The target was an ACT domain-containing protein from Pseudonocardiaceae, possibly a single domain of a longer chain. The binder was an antibody Fv. Nothing was tested at the bench, so all structures and effects on binding here are computed.

Target sequence: MSITAFQVPAPRSSMLVRRRIATYFVGGVEQIPGLLEALGCLVHDLSVDVRDGVRESTMTCAVLIDAAEVEPLLNRLRDLTSVVSAELV

Starting Fv: VH: EVQLEQSGAELMKPGASVKISCKATGYISEFNFIEWIKQRPGHSLEWIGEIKIDKGKTYYNEKVKGKVTFTADASSNTAYMQLSSLTSEDSAVYYCARGDIFNSYWGQGTTLTVSS VL: DIELTQSPATLSVTPGDSVSLSCRASQSIRTDLHWYQQKSHESPRLLIKYTSESVSGIPSRFSGSGSGTDFTLSINSVETEDFGVYFCQQEDSLPFTFGGGTKLDIK

In silico complex, binder last:
């Protein structure tokens, strides 16, 4: 039995990190409000390349967020119907 | 293209307060932050913190707690940094900067000299 | 706070030499490391972002590599205009921090 495995210190849940995320989505400008809602108010910077019916559009953003919330944020983006993928870049 | 113009050099007495401005011209997204950086002579760069001009959201380096206050005027796209209770340790060049996903823009710097 | 340790502190080279500057982080910062050049009496200028991504207007002789805790800025065929101080900066987590700098002296 390893006692150190049961006593691992709690992760730092309040550490703010800056993460750059690329979100690839189908559609045009009508999709932007839903993407912004999933990102919430923690957007640090944003750039959008809309391809409107030709190919996938790209939203590249930087977010300042609690480290523990990074993966939940990616999953929220991935759960949107229009989103093909969302990745740390 | 973004340009950041800072207020001019300041010569101050210990114990005084000073307010340094940083005016942004060109495109500024509501999502962008203005960063503040300190550089003492012969020292490296020190991140002071950042502010969002539109919303006033701020983050401070804990080392400057109580020394520095950020404010902003969204109508003029100007960020401000106030330093209080000045000491000789506050003598430095202070930069404002704006990063985005693709580039970084720096003001020209504001030299603050605190002398007794 | 994440400490960034740069080495060497000073490097003297002949124009045309190739050099490498080191930046080591006290903990993993993934690839969120940026390189700046600062010439005397000037604001810092971004050279390389996110370890290895190019910046518009920066000569191709500047390149970066690394990940985690060990990072390198490389300058192929140094030119006389390259003298100055080079800083690394991490933006992985707050507070953002800078290295102490490497001074590049051109002979």
């Amino acid at each position: 039995m390893s006692i150190t495995a049961f006593q691992v210190p709690a992760p730092r849940s309040s550490m703010l990190v800056r993460r750059r995320i690329a979100t690839y989505f189908v559609g045009g400008v009508e999709q932007i409000p839903g993407l912004l809602e999933a990102l919430g108010c923690l957007v640090h910077d944003l750039s959008v390349d809309v391809r409107d019916g030709v190919r996938e559009s790209t939203m590249t953003c930087a977010v300042l967020i609690d480290a523990a919330e990074v993966e939940p944020l990616l999953n929220r983006l991935r759960d949107l119907t229009s989103v093909v993928s969302a990745e740390l870049v | 293209e973004v340009q950041l113009e800072q207020s001019g050099a300041e010569l101050m007495k210990p114990g005084a307060s000073v307010k340094i401005s940083c005016k942004a011209t060109g495109y500024i997204s509501e999502f962008n932050f203005i960063e503040w950086i300190k550089q003492r002579p012969g020292h490296s760069l020190e991140w002071i913190g950042e502010i969002k001009i539109d919303k006033g959201k701020t983050y401070y380096n804990e080392k400057v707690k109580g020394k520095v206050t950020f404010t902003a005027d969204a109508s003029s796209n100007t960020a401000y940094m106030q330093l209080s209770s000045l000491t000789s340790e506050d003598s430095a060049v202070y930069y404002c900067a704006r990063g985005d996903i693709f580039n970084s823009y720096w003001g020209q710097g504001t030299t603050l000299t605190v002398s007794s | 706070d994440i400490e960034l340790t740069q080495s060497p502190a000073t490097l003297s080279v002949t124009p045309g030499d190739s050099v490498s500057l080191s930046c080591r982080a006290s903990q993993s910062i993934r690839t969120d490391l940026h390189w700046y050049q600062q010439k005397s009496h000037e604001s810092p200028r971004l050279l390389i972002k996110y370890t290895s991504e190019s910046v518009s207007g920066i000569p191709s002789r500047f390149s970066g590599s690394g990940s985690g805790t060990d990072f390198t800025l490389s300058i192929n065929s140094v030119e006389t205009e390259d003298f100055g101080v080079y800083f690394c900066q991490q933006e992985d987590s707050l507070p953002f921090t800078f290295g102490g700098g490497t001074k590049l002296d051109i002979k």

The site lay mostly on strands, combining a basic stretch (R18, R19, R20), polar H44, D45 and S47, and hydrophobic side chains such as L16, L46 and L64. Numbering runs sequentially along each chain rather than following an antibody scheme. Binder residues are marked VH or VL, and unmarked residues belong to the target. Each mutant was compared with the parent sequence, the best design up to that point.

## VH I101L

In the presence of VH I101L, predicted binding appeared enhanced. Isoleucine in this CDR-H3 position had packed against D45, L46, T60 and C61, with a backbone hydrogen bond to D45. Leucine kept all of this and also reached R20 and S47, perhaps because it branches farther from the backbone. This mutant became the parent sequence.

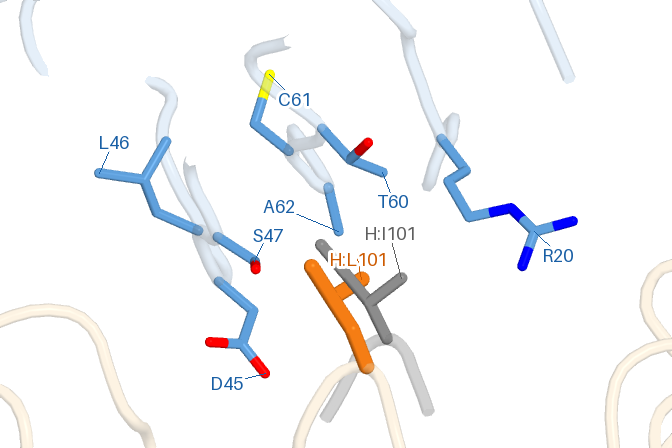
VH I101L near R20, D45, L46, S47, T60 and C61, with the old side chain gray, the new one orange and target residues blue. Throughout, dashed lines are the polar contacts of just the one model drawn; only those that persist from model to model count as bonds in the text.

## VL E91D

For the VL E91D variant, the computed strength of binding shrank sharply. The CDR-L3 glutamate had formed a salt bridge with R18, and the mutant had no reliable pose. Aspartate keeps the charge but has less reach, which may have mattered in this parent sequence.

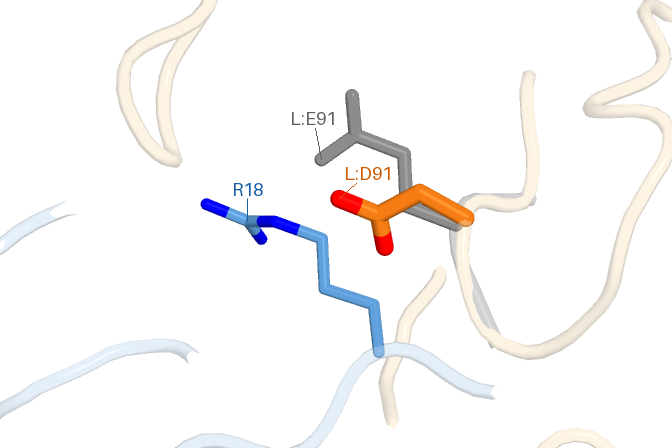
VL E91D beside R18, laid onto the parent pose.

## VH Y59R

VH Y59R pushed predicted binding far downward. The CDR-H2 tyrosine had rested on L16 and L64, a hydrophobic patch that probably suits a ring better than a charged group. No dependable complex emerged.

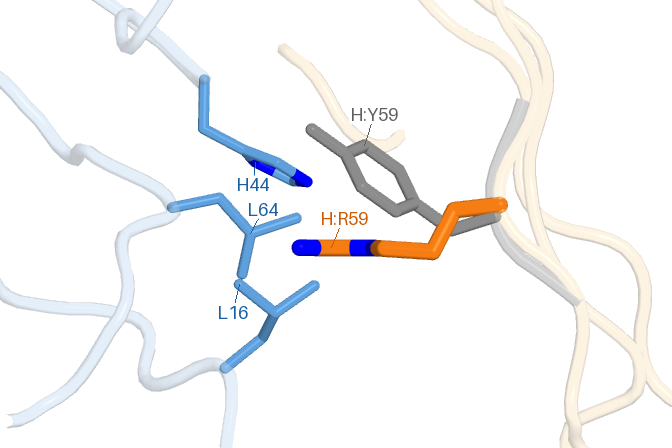
VH Y59R near L16, H44 and L64, laid onto the parent pose.

## VH G99M, VL E91D and VL S93M

Under VH G99M, VL E91D and VL S93M, the modelled affinity moved strongly upward. VH G99 had only grazed D45, whereas the methionine made a backbone hydrogen bond to R18. VL D91 kept the salt bridge to R18 and added packing against it, and VL M93 extended the serine's V17 contact to M15.

Nearby, VH D100 gained packing on D45, and VH L101 traded S47 for A62. Hydrogen bonds from VH N32 to D45 and VL Y50 to R18 disappeared. Since VL E91D had fared badly alone, its effect evidently depended on context, and no single substitution can take the credit. All three entered the parent sequence.

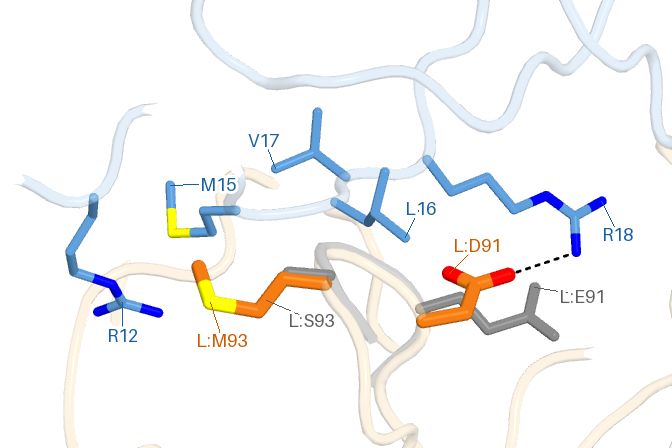
VL S93M and VL E91D near M15, L16, V17 and R18.

## VH F31Y, F33L and L101Y

With VH F31Y, F33L and L101Y, the complex was predicted to be much less stable. In CDR-H1, VH F31 had covered V43 and L46, and VH F33 had covered L42, V43 and H44. Changing both rings along with the well-packed leucine left no trustworthy pose, and the cause could not be separated.

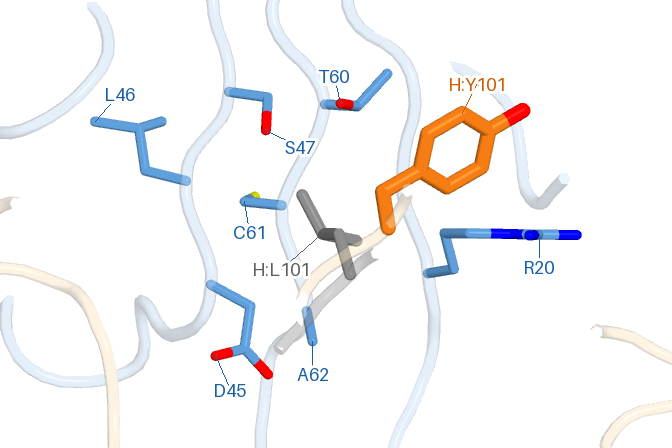
VH L101Y near R20, D45, L46, T60, C61 and A62.

## VH F33H, D100W and L101T

Under VH F33H, D100W and L101T, the computed interface became far weaker, with no convincing pose. Histidine and threonine put polar groups where hydrophobic side chains had packed, and tryptophan added bulk beside D45. Any of these could have contributed.

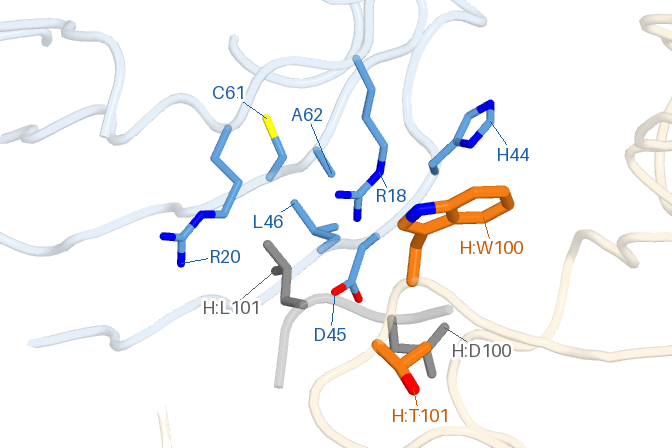
VH L101T and VH D100W near R18, D45, L46 and C61.

## VH K52R, VH F102M and VL Y50W

In the presence of VH K52R, VH F102M and VL Y50W, predicted binding appeared greatly diminished. The Fv adopted a different pose. VH position 52 moved from L42 to L16 and a salt bridge with D66, while VH position 102 moved from S47 to H44. VL W50 spanned R18, R19 and R20, where tyrosine had packed on R20 alone. These contacts belonged to a less favorable arrangement overall.

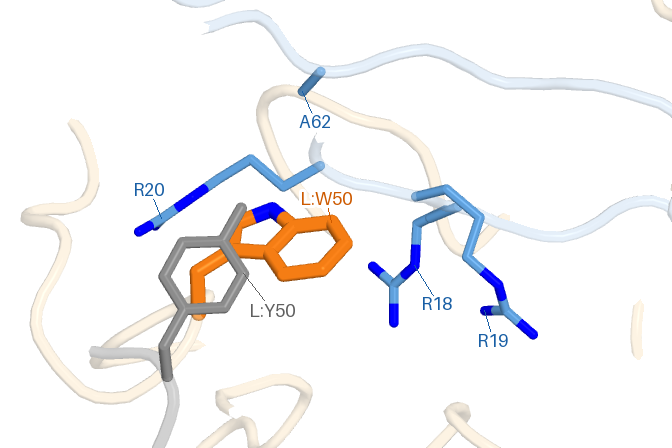
VL Y50W near R18, R19, R20 and A62.

## VL Y50F

For the VL Y50F variant, modelled binding strength fell steeply, and no pose was reliable. The CDR-L2 tyrosine had packed on R20. Phenylalanine lacks only the hydroxyl, but that group had no evident hydrogen bond to the target in this parent sequence, so the contacts did not explain the drop.

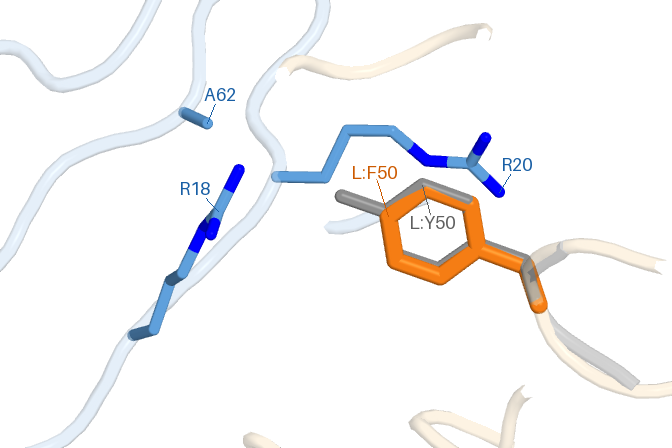
VL Y50F near R18, R20 and A62, laid onto the parent pose.

## VH E50D

VH E50D drove predicted binding far downward. The CDR-H2 glutamate had hydrogen-bonded to H44, which the shorter aspartate may have been unable to reach. The mutant found no dependable placement.

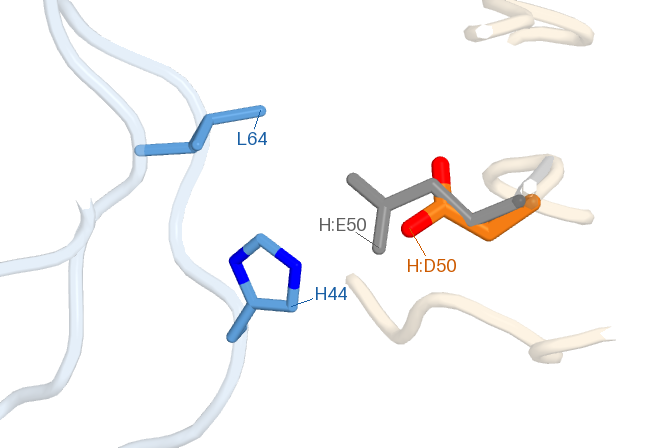
VH E50D near H44 and L64, laid onto the parent pose.

## VL Y50M

Under VL Y50M, the expected affinity dropped sharply, again without a credible pose. Methionine offered R20 neither a ring nor a hydroxyl. Together with the phenylalanine result, this suggested that hydrophobic bulk was not enough here.

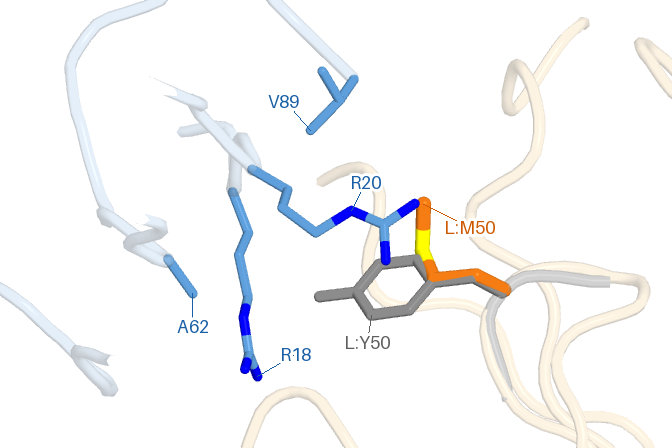
VL Y50M near R18, R20, A62 and V89, laid onto the parent pose.

## VH D100A

Once the binder acquired VH D100A, the modelled complex was much less stable. The aspartate had packed against D45 despite their like charges. Alanine removed that apparent repulsion but made little contact, and the VH M99 backbone bond to R18 vanished. The aspartate may have helped hold CDR-H3 in shape.

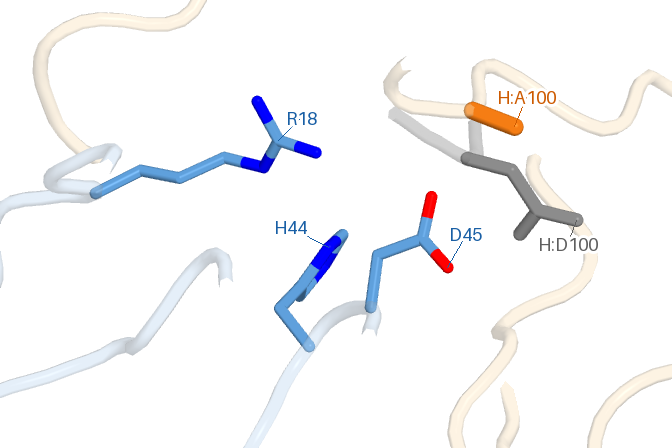
VH D100A near R18, H44 and D45.

## VH E50H, VH L101K and VL R30M

Under VH E50H, VH L101K and VL R30M, the predicted interface weakened greatly and had no reliable pose. VL R30M removed a positive charge beside R19, but the other substitutions replaced the hydrogen-bond partner of H44 and put a positive charge near R20. Their individual effects remained unknown.

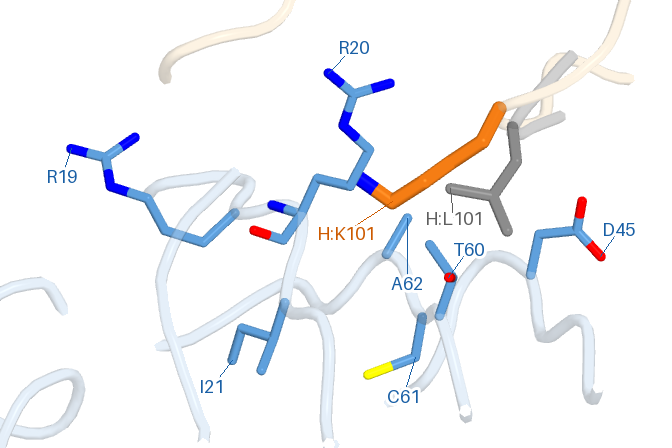
VH L101K near R20, D45, T60, C61 and A62, laid onto the parent pose.

## VH K52Y

In the presence of VH K52Y, computed binding appeared enhanced. The CDR-H2 lysine had packed on L42, yet tyrosine made no persistent target contact. Elsewhere, VH D100 gained a backbone hydrogen bond to R18, and VL K49 came close to that like-charged arginine. The benefit was therefore probably indirect. This mutant became the parent sequence.

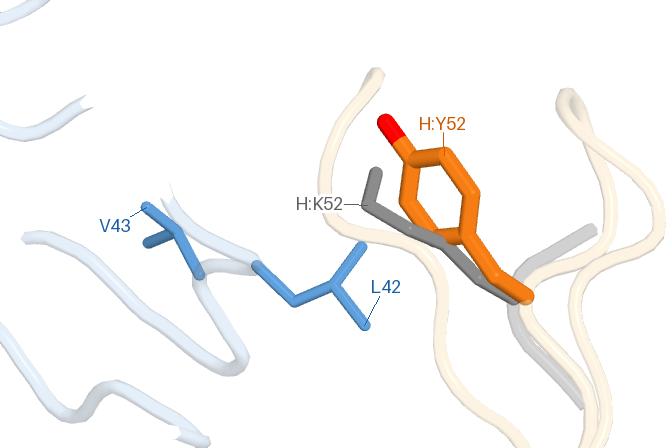
VH K52Y near L42 and V43.

## VH E50D with VH Y52 present

For VH E50D on the updated parent sequence, predicted binding strength shrank sharply. Aspartate lost the hydrogen bond to H44 and only brushed R18. Salt bridges appeared from VH E35 to R18 and VL D32 to R19, but the backbone bonds from VH M99 and VH D100 to R18 were lost. The new charge pairs apparently did not compensate.

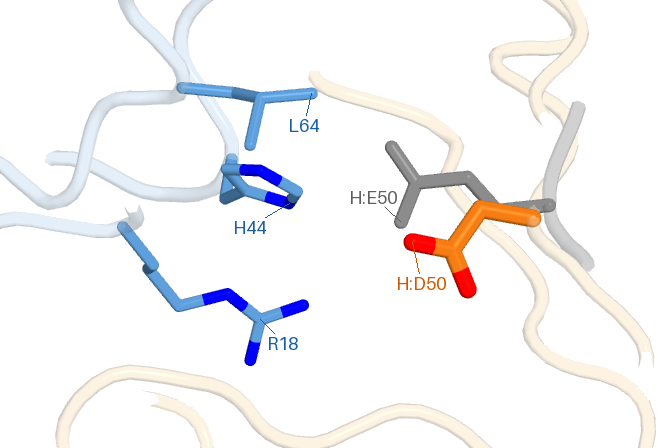
VH E50D near R18, H44 and L64.

## VL Y50F with VH Y52 present

VL Y50F pushed modelled binding downward, less severely than before. Phenylalanine packed on R20 just as tyrosine had, so the contacts again left the preference for the hydroxyl unexplained.

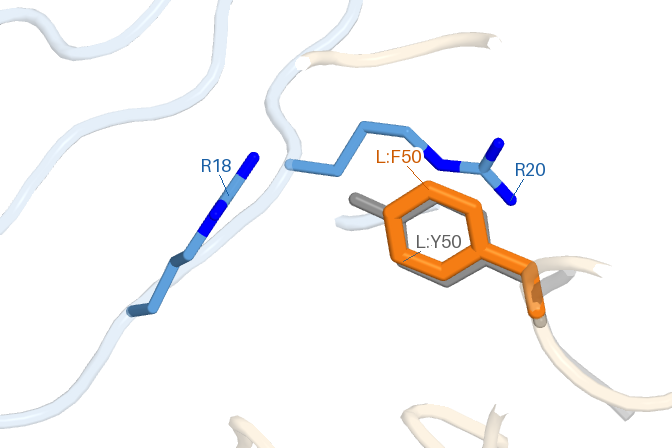
VL Y50F beside R18 and R20.

## VH F102K, VL L94Y and VL F96L

Under VH F102K, VL L94Y and VL F96L, the predicted affinity moved downward. Lysine gave up most of the phenylalanine's packing on S47. VL Y94 kept the backbone bond to L16 and the packing on L16 and L64, and added packing and a hydrogen bond to R18. VL L96 packed on R18, which the old ring had only skimmed.

R18 also gained salt bridges with VH E35 and VH E50, and VH Y52 bonded to H44. However, R18 lost its bonds to the CDR-H3 backbone, which may have outweighed these gains.

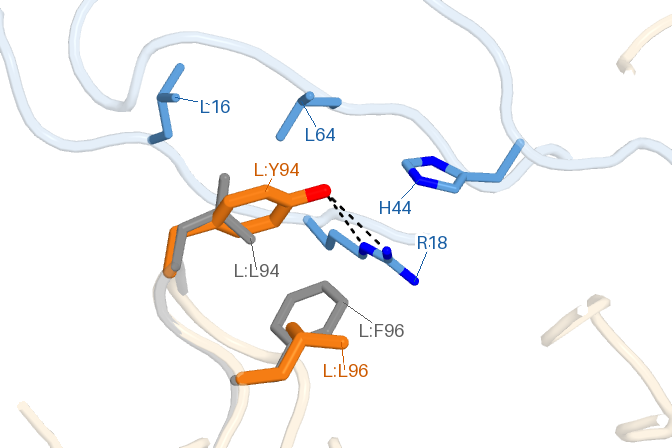
VL L94Y and VL F96L near L16, R18, H44 and L64.

## VH L101Y

With VH L101Y alone, the complex was computed to be far less stable. Tyrosine kept the D45 and L46 contacts, reached S47 and hydrogen-bonded to the T60 backbone, but lost leucine's packing on R20, T60, C61 and A62. VL Y50 regained its bond to R18, while both CDR-H3 backbone bonds to R18 disappeared. The ring was probably too large for this spot.

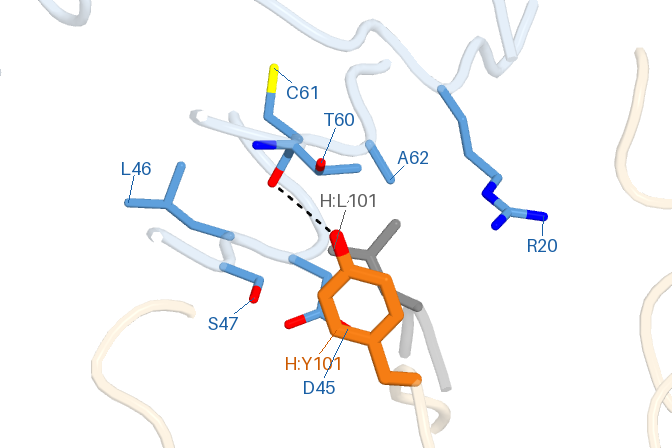
VH L101Y near R20, D45, L46, S47, T60, C61 and A62.

## VH R98L

Under VH R98L, the modelled interface became much weaker. The arginine had only a marginal contact with H44, and leucine had no lasting one. Packing appeared from VH K57 to L42 and VH L101 to S47, but the VH D100 backbone bond to R18 was lost. The arginine may have supported CDR-H3 from its base.

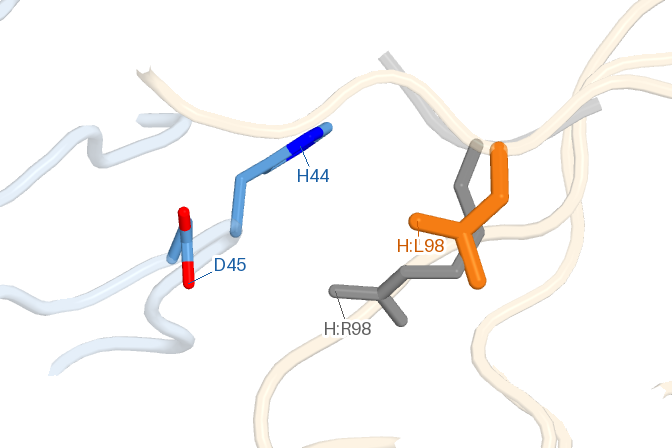
VH R98L near H44 and D45.

## The resulting design and the target's preferences

The best design came from the VH K52Y mutant and carried VH K52Y, G99M and I101L with VL E91D and S93M. It was predicted to bind far better than the starting Fv, with a confidently modelled interface.

Final Fv: VH: EVQLEQSGAELMKPGASVKISCKATGYISEFNFIEWIKQRPGHSLEWIGEIYIDKGKTYYNEKVKGKVTFTADASSNTAYMQLSSLTSEDSAVYYCARMDLFNSYWGQGTTLTVSS VL: DIELTQSPATLSVTPGDSVSLSCRASQSIRTDLHWYQQKSHESPRLLIKYTSESVSGIPSRFSGSGSGTDFTLSINSVETEDFGVYFCQQDDMLPFTFGGGTKLDIK

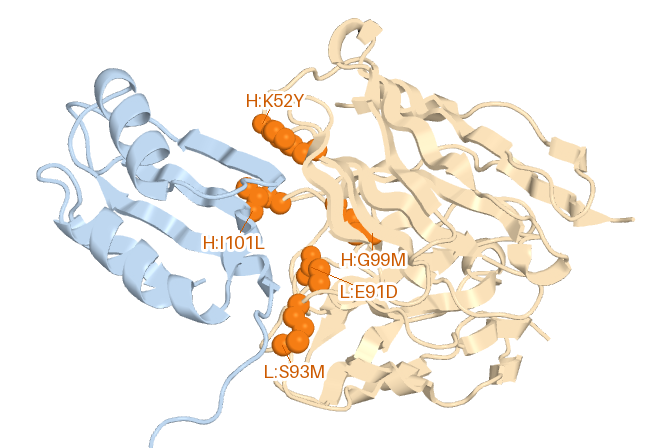
The final complex, with the target pale blue, the binder pale orange and side chains that differ from the start as orange spheres.

The predictions favored an interface organized around R18, held by VL D91 and the backbones of VH M99, VH D100 and VL D92. Aspartate at VL 91 was favored only in the company of VH M99 and VL M93. Acidic VL D92 and VL E53 paired with R19 and R20, and the VL L94 backbone bonded to L16.

The models also favored leucine at VH 101, the reach of glutamate at VH 50 for H44, and tyrosine at VL 50 against R20 and at VH 59 over L16 and L64. Phenylalanines at VH 31, 33 and 102 supplied further packing, though they were never changed alone. VH Y52 and VH R98 appeared to help indirectly.

The predictions argued against a large ring at VH 101, a positive charge at VH 59, trimming VH D100 to relieve repulsion, and gaining side-chain contacts at the expense of the CDR-H3 backbone bonds to R18.